Researcher: The site on this ferredoxin mixes oily side chains with charged ones, mostly along helices. How can a minibinder cover the former without stranding the latter away from water?

Target: MSHENYQSIIETLHECMSTCNHCYDACLKEDNVKMMAQCIRLDRECADICAYLEQALGRGTPFVPELAQVCADICEACGTECKKHDHDHCQKCAEVCFKCAEECKKLAS

Starting binder: SNSFFAFLPADLTEEELEEAEEEAEEILEDYFENGDYDNGYSSSFILKLLIFLAQLRAIKRIRAS

Predicted structure:
């Protein structure tokens, strides 16, 4: 399988990582940061697993289905949590996370 | 290949794999579900645990094939 078969998912993973990191930072700047704690936690974990999967795909990992499923699960959890919050950065993050979860599920199948 | 699994103990039985998977899932469930941001797990540990869980599941898939 060539690297080109992963191009679209790599771009999605990178966007998700970047969006989650931005949301993480924005949440820490909210007046009520305690209200954002679960969103902050999930943003961090989602960004990290997306970054890891991008690298793992580039290295030709033999664990693609399982890594993709774990990444999809975390992206879905992050999207679900962020959707609860009326901030623009949370709503954008939720949208990107759900898209990433969908793409990762295709890779896991 | 066999070298591919050198990261995990080569002799894990199916029962040991199931126990490790269940333990990892319990920790992750506790970390993510409770909404309590101070449950004692570091972010770096959680990432390693997610990767470990994927590896356990991959070993199970390969052994079953």
């Amino acid at each position: 399988m060539s690297h080109e078969n992963y191009q679209s998912i790599i771009e999605t993973l990178h966007e998700c990582m970047s969006t989650c990191n931005h949301c993480y930072d924005a949440c820490l700047k909210e007046d009520n940061v305690k209200m954002m704690a679960q969103c902050i936690r999930l943003d961090r974990e989602c960004a990290d697993i997306c970054a890891y999967l991008e690298q793992a795909l580039g290295r030709g990992t033999p664990f693609v289905p399982e890594l993709a499923q774990v990444c999809a699960d975390i992206c879905e959890a992050c999207g679900t949590e962020c959707k609860k919050h009326d901030h623009d950065h949370c709503q954008k993050c939720a949208e990107v996370c759900f898209k990433c979860a969908e793409e990762c599920k295709k890779l896991a199948s | 290949s066999n070298s591919f699994f050198a990261f995990l103990p080569a002799d894990l039985t199916e029962e040991e794999l199931e126990e490790a998977e269940e333990e990892a899932e319990e920790i992750l469930e506790d970390y993510f579900e409770n909404g309590d941001y101070d449950n004692g797990y570091s972010s770096s540990f959680i990432l390693k645990l997610l990767i470990f869980l994927a590896q356990l599941r991959a070993i199970k898939r390969i052994r079953a094939s």

Modeller: Every structure and binding effect here is computed, not measured.

Researcher: Round one edits the binder with F4L and I51E. F4 has no steady contact; I51 rests against target Y52.

Modeller: The modelled interface deteriorates sharply, leaving no reliable pose. Burying a charge beside that ring may be costly, though F4L could contribute.

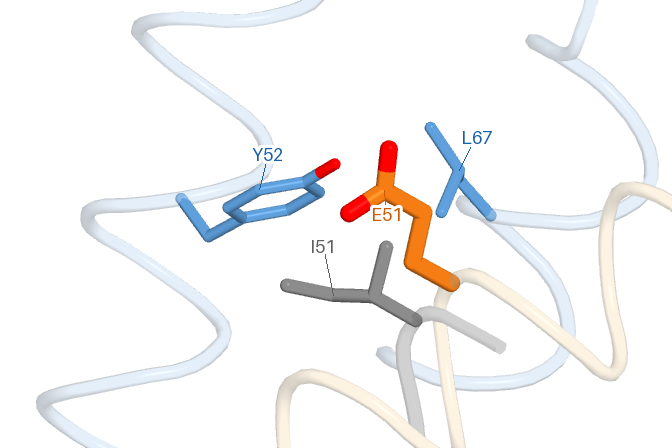
I51E near target Y52 and L67, with the old side chain gray, the new orange and target residues blue. Only one of the repeated predictions is pictured each time, with dashes for its possible hydrogen bonds; the discussion ignores those that don't recur across predictions.

Researcher: What about D36I with R61E? D36's backbone hydrogen-bonds to target R41, and R61 forms a salt bridge with target E66.

Modeller: A large deterioration, with no dependable placement. Glutamate would plausibly repel E66.

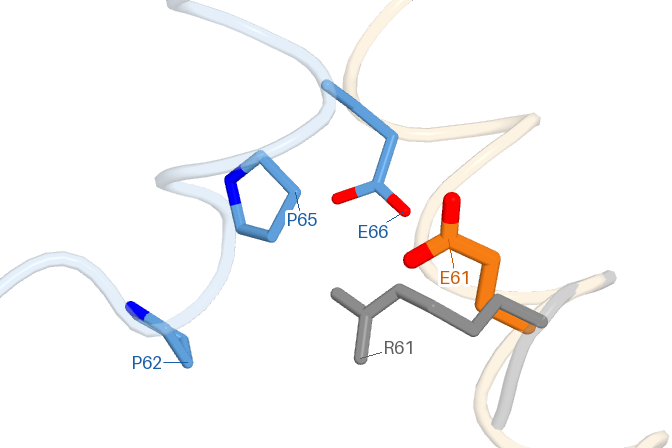
R61E laid onto the earlier pose, near target P62, P65 and E66.

Researcher: I51L and R61Y replace the side chains meeting target Y52 and E66.

Modeller: The modelled interface deteriorates badly, and docking is uncertain. Tyrosine cannot form the salt bridge, while leucine branches differently from isoleucine; either could matter.

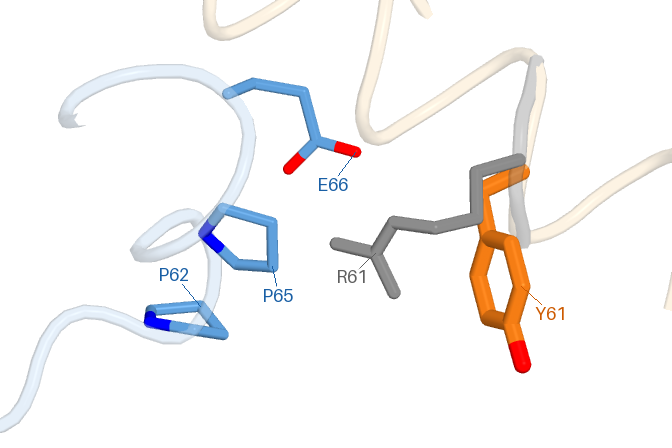
R61Y laid onto the earlier pose, near target P62, P65 and E66.

Researcher: And E33Q with L47F? E33 grazes target Q38; L47 lies against target D48 and I49.

Modeller: It deteriorates. F47 additionally reaches target Y52, and Q33 still only grazes. The contacts don't explain the loss, though the ring may be too bulky.

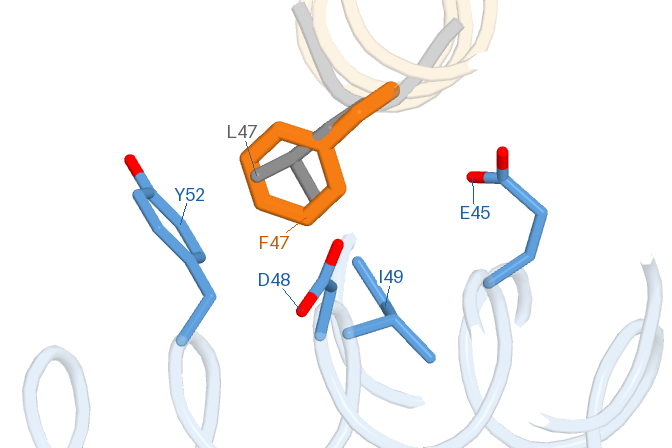
L47F with target E45, D48, I49 and Y52.

Researcher: Next come I51R, facing target Y52, and A54F, where alanine nestles against target E66 and L67.

Modeller: The deterioration is severe, with no convincing pose. Both larger side chains probably crowd a close approach between helices.

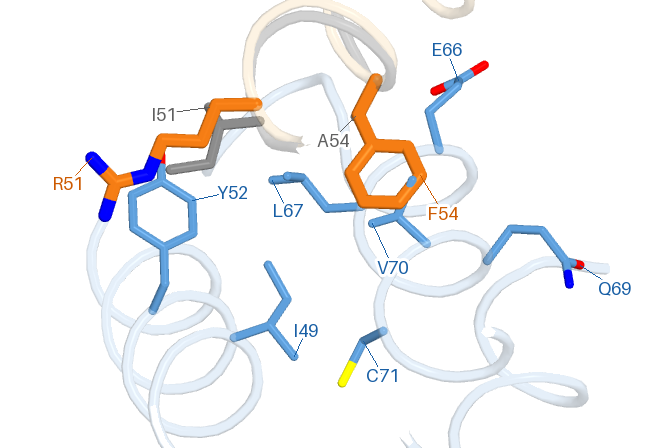
A54F and I51R laid onto the earlier pose, near target I49, Y52, E66, L67 and V70.

Researcher: Y37E and L47G? Y37 touches target A37 and bonds to target R41 through its backbone; L47 covers target D48 and I49.

Modeller: The modelled interface deteriorates greatly and loses any trustworthy pose. Glycine would uncover I49 and could loosen the binder's helix.

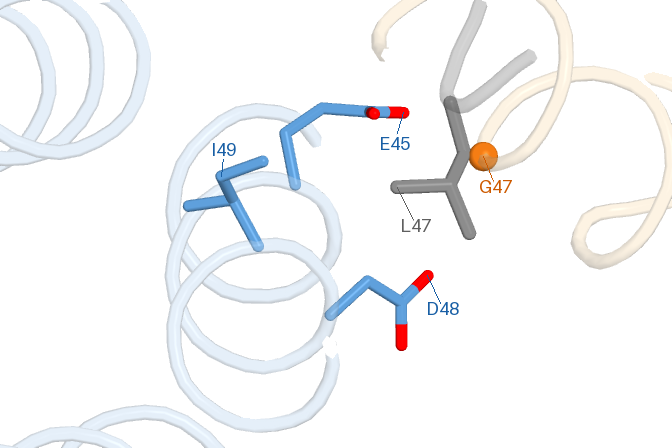
L47G with target E45, D48 and I49.

Researcher: F5N removes a ring touching target F63, and A54E replaces the methyl beside target E66 and L67.

Modeller: It deteriorates steeply, without a credible placement. Lost aromatic packing or an acid pushed toward E66 could be responsible.

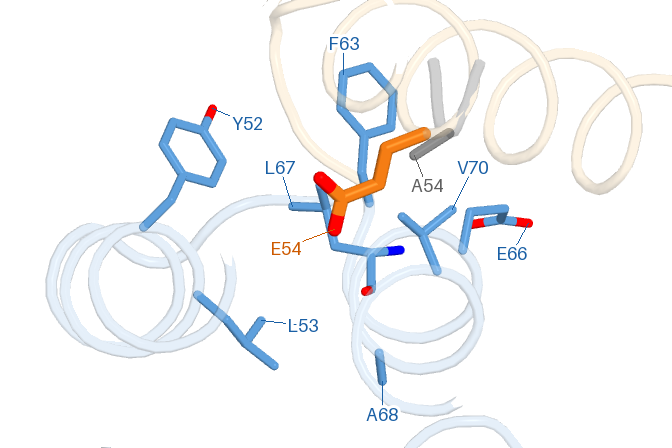
A54E laid onto the earlier pose, near target Y52, F63, E66, L67 and V70.

Researcher: What of L50F with I51L? L50 sits on target V70 and I74, I51 on target Y52.

Modeller: Deterioration is drastic, and no firm pose emerges. Both remain hydrophobic, so shape probably matters too. The starting design is still the current lead.

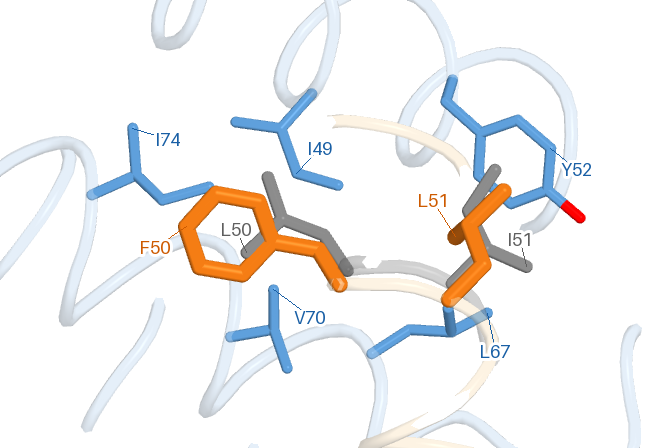
L50F and I51L with target I49, Y52, L67, V70 and I74.

Researcher: Now Q55E and I59V. Q55 leans on target F63; I59 has no steady contact.

Modeller: The modelled interface improves, making this the current lead. E55 still meets F63, V59 has no steady partner, and binder R61 gains contact with target P65. These modest shifts leave the cause unclear.

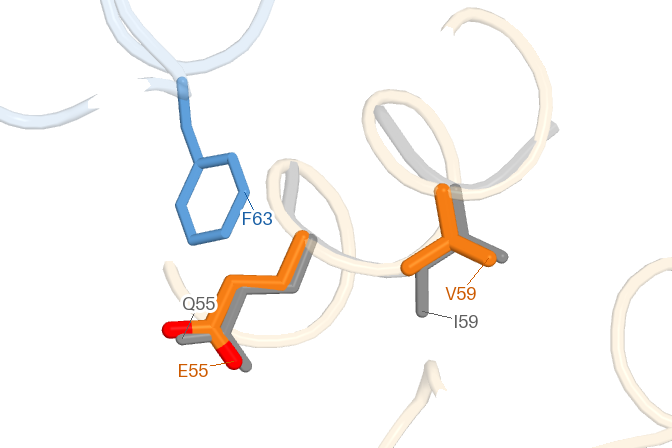
Q55E and I59V with target F63.

Researcher: On that lead, Y37E with A58G? Y37 now only brushes target R41; A58 contacts target F63 and E66.

Modeller: It improves, and both edits carry forward. E37 has no steady contact and G58 hardly any. Elsewhere, binder E55 gains a hydrogen bond to target Y52 and binder I51 reaches target I49, though binder Y31 loses its bonds to target R41 and E45. Removing the methyl may let the helix settle closer. Tolerance of Y37E here also casts suspicion on L47G earlier.

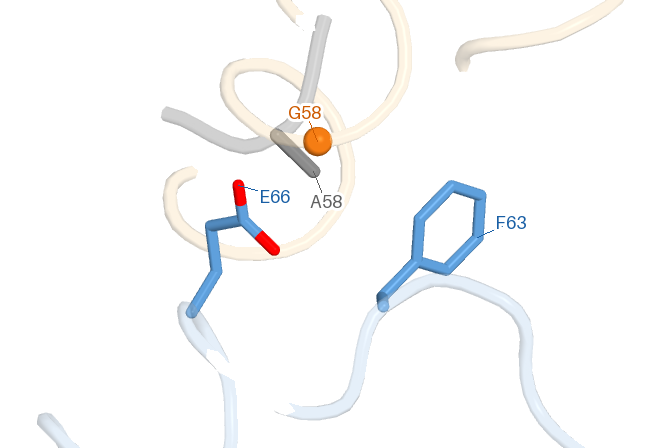
A58G with target F63 and E66.

Researcher: I51F and R61K? I51 spans target I49 and Y52. R61 touches target P65, pairs with E66 and hydrogen-bonds to the target's P62 backbone.

Modeller: The modelled interface deteriorates heavily, with no reliable docking. The ring may not fit, and lysine keeps the charge but lacks arginine's broad hydrogen-bonding head.

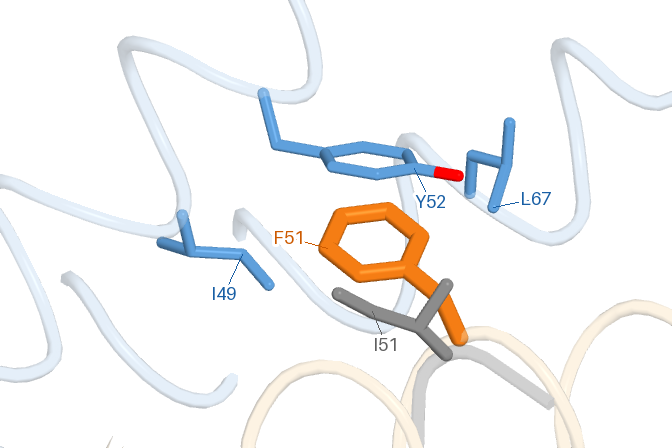
I51F with target I49, Y52 and L67.

Researcher: Then E14D and L47V. E14 has no steady contact; L47 now rests only on target I49.

Modeller: The modelled interface improves, giving a new current lead. V47 meets target E45, D48 and I49, and binder Y31 regains target R41 and E45. D14 stays uninvolved. Valine may cover this spot without crowding it, although neither edit is isolated.

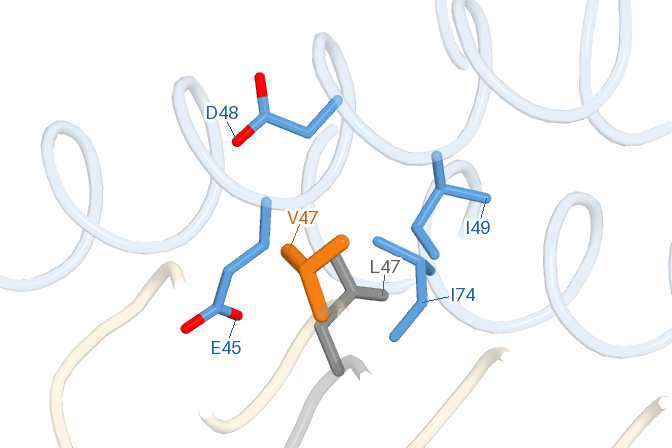
L47V with target E45, D48, I49 and I74.

Researcher: E55K with R61H? E55 bonds to target Y52 and lies against F63 and L67; R61 engages target P62, P65 and E66.

Modeller: It deteriorates sharply. K55 keeps Y52 and F63 but loses L67, while H61 merely brushes E66. Histidine is probably too short and too weakly charged to replace arginine.

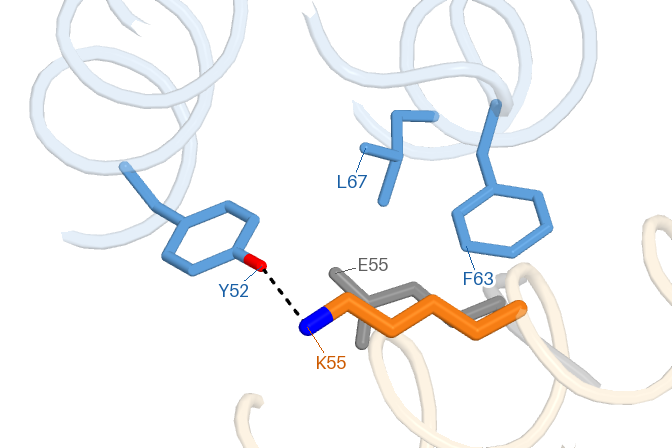
E55K with target Y52, F63 and L67.

Researcher: What about L50A and G58Q? L50 covers target I49, V70 and I74; G58 skims target F63 and E66.

Modeller: A large deterioration follows. A50 retains only V70, Q58 presses on F63 and E66, and binder E55 loses its bond to target Y52. Hollowing the core while adding bulk farther along may unseat the helix.

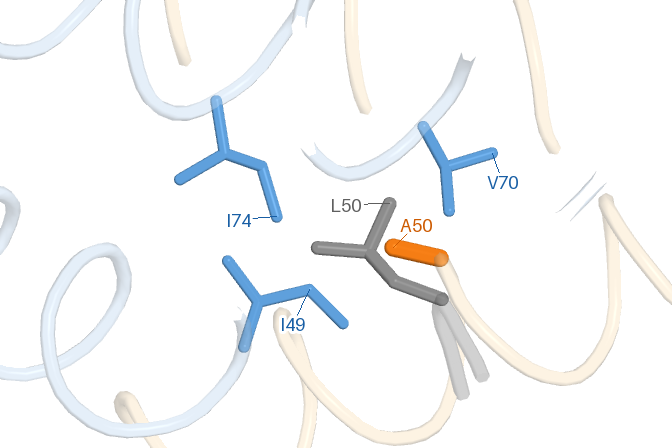
L50A with target I49, V70 and I74.

Researcher: D36T and E55D? D36 now grazes target R41; E55 reaches target Y52, F63 and L67.

Modeller: The modelled interface deteriorates. T36 still grazes R41, but D55 keeps only F63. With charge unchanged at 55, the shorter reach is the likely problem.

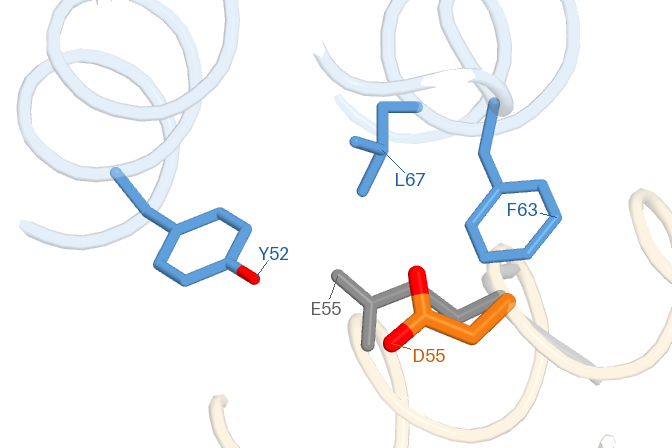
E55D with target Y52, F63 and L67.

Researcher: Next, S43I and I46L. S43 hydrogen-bonds to target E45, which I46 scarcely touches.

Modeller: It deteriorates greatly. I43 contacts target R41 and E45 without that bond, L46 remains marginal, and binder Y31 loses both those partners. An oily group probably disrupts this polar cluster.

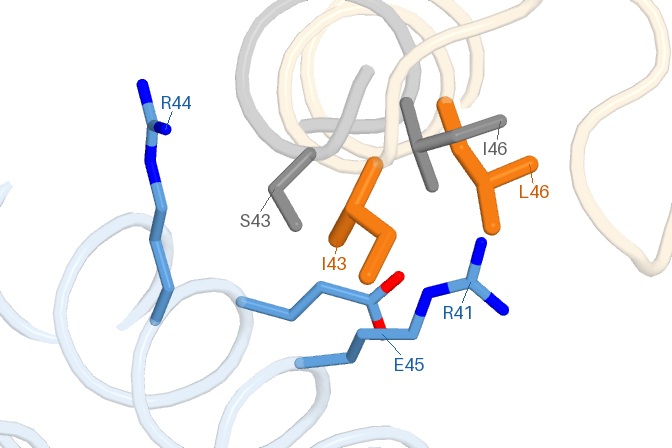
S43I and I46L with target R41, R44 and E45.

Researcher: And D36N with E55Y? D36 skims target R41; E55 meets target Y52, F63 and L67.

Modeller: The modelled interface holds about level, so the current lead stays. N36 grazes target Q38, while Y55 keeps the Y52 hydrogen bond and the F63 and L67 contacts. Reach and packing seem more important here than negative charge.

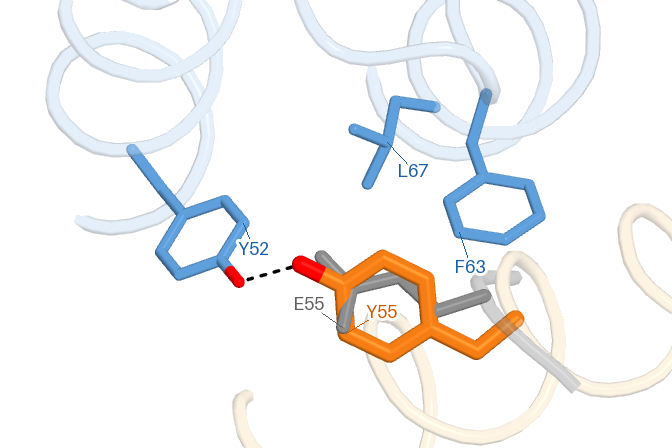
E55Y with target Y52, F63 and L67.

Researcher: Which design is best overall?

Modeller: The one carrying E14D, Y37E, L47V, Q55E, A58G and I59V. Its modelled interface is confidently placed and greatly improved over the start.

Final binder: SNSFFAFLPADLTDEELEEAEEEAEEILEDYFENGDEDNGYSSSFIVKLLIFLAELRGVKRIRAS

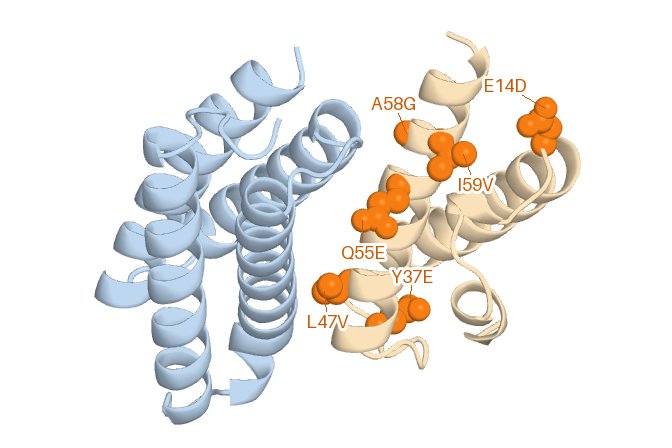
The final complex, target pale blue and binder pale orange, with side chains differing from the start as orange spheres.

Researcher: What does this target want from a binder?

Modeller: The predictions favor a closely fitted helix, with valine at binder position 47, leucine at 50 and isoleucine at 51 covering target I49, Y52, V70 and I74. Small residues suit 54 and 58, near target E66. Position 55 does well with glutamate or tyrosine, which bond to target Y52 and also reach L67, while binder V59 and I62 cover target F63.

At the polar ends, they favor binder Y31 and S43 bonding to target E45, and arginine at 61 joining target E66 and the P62 backbone. They argue against rings or charges in the tight core, stripping side chains from 47 or 50, an oily residue at 43, and replacing R61. Since edits come in pairs, each single-position preference remains an inference.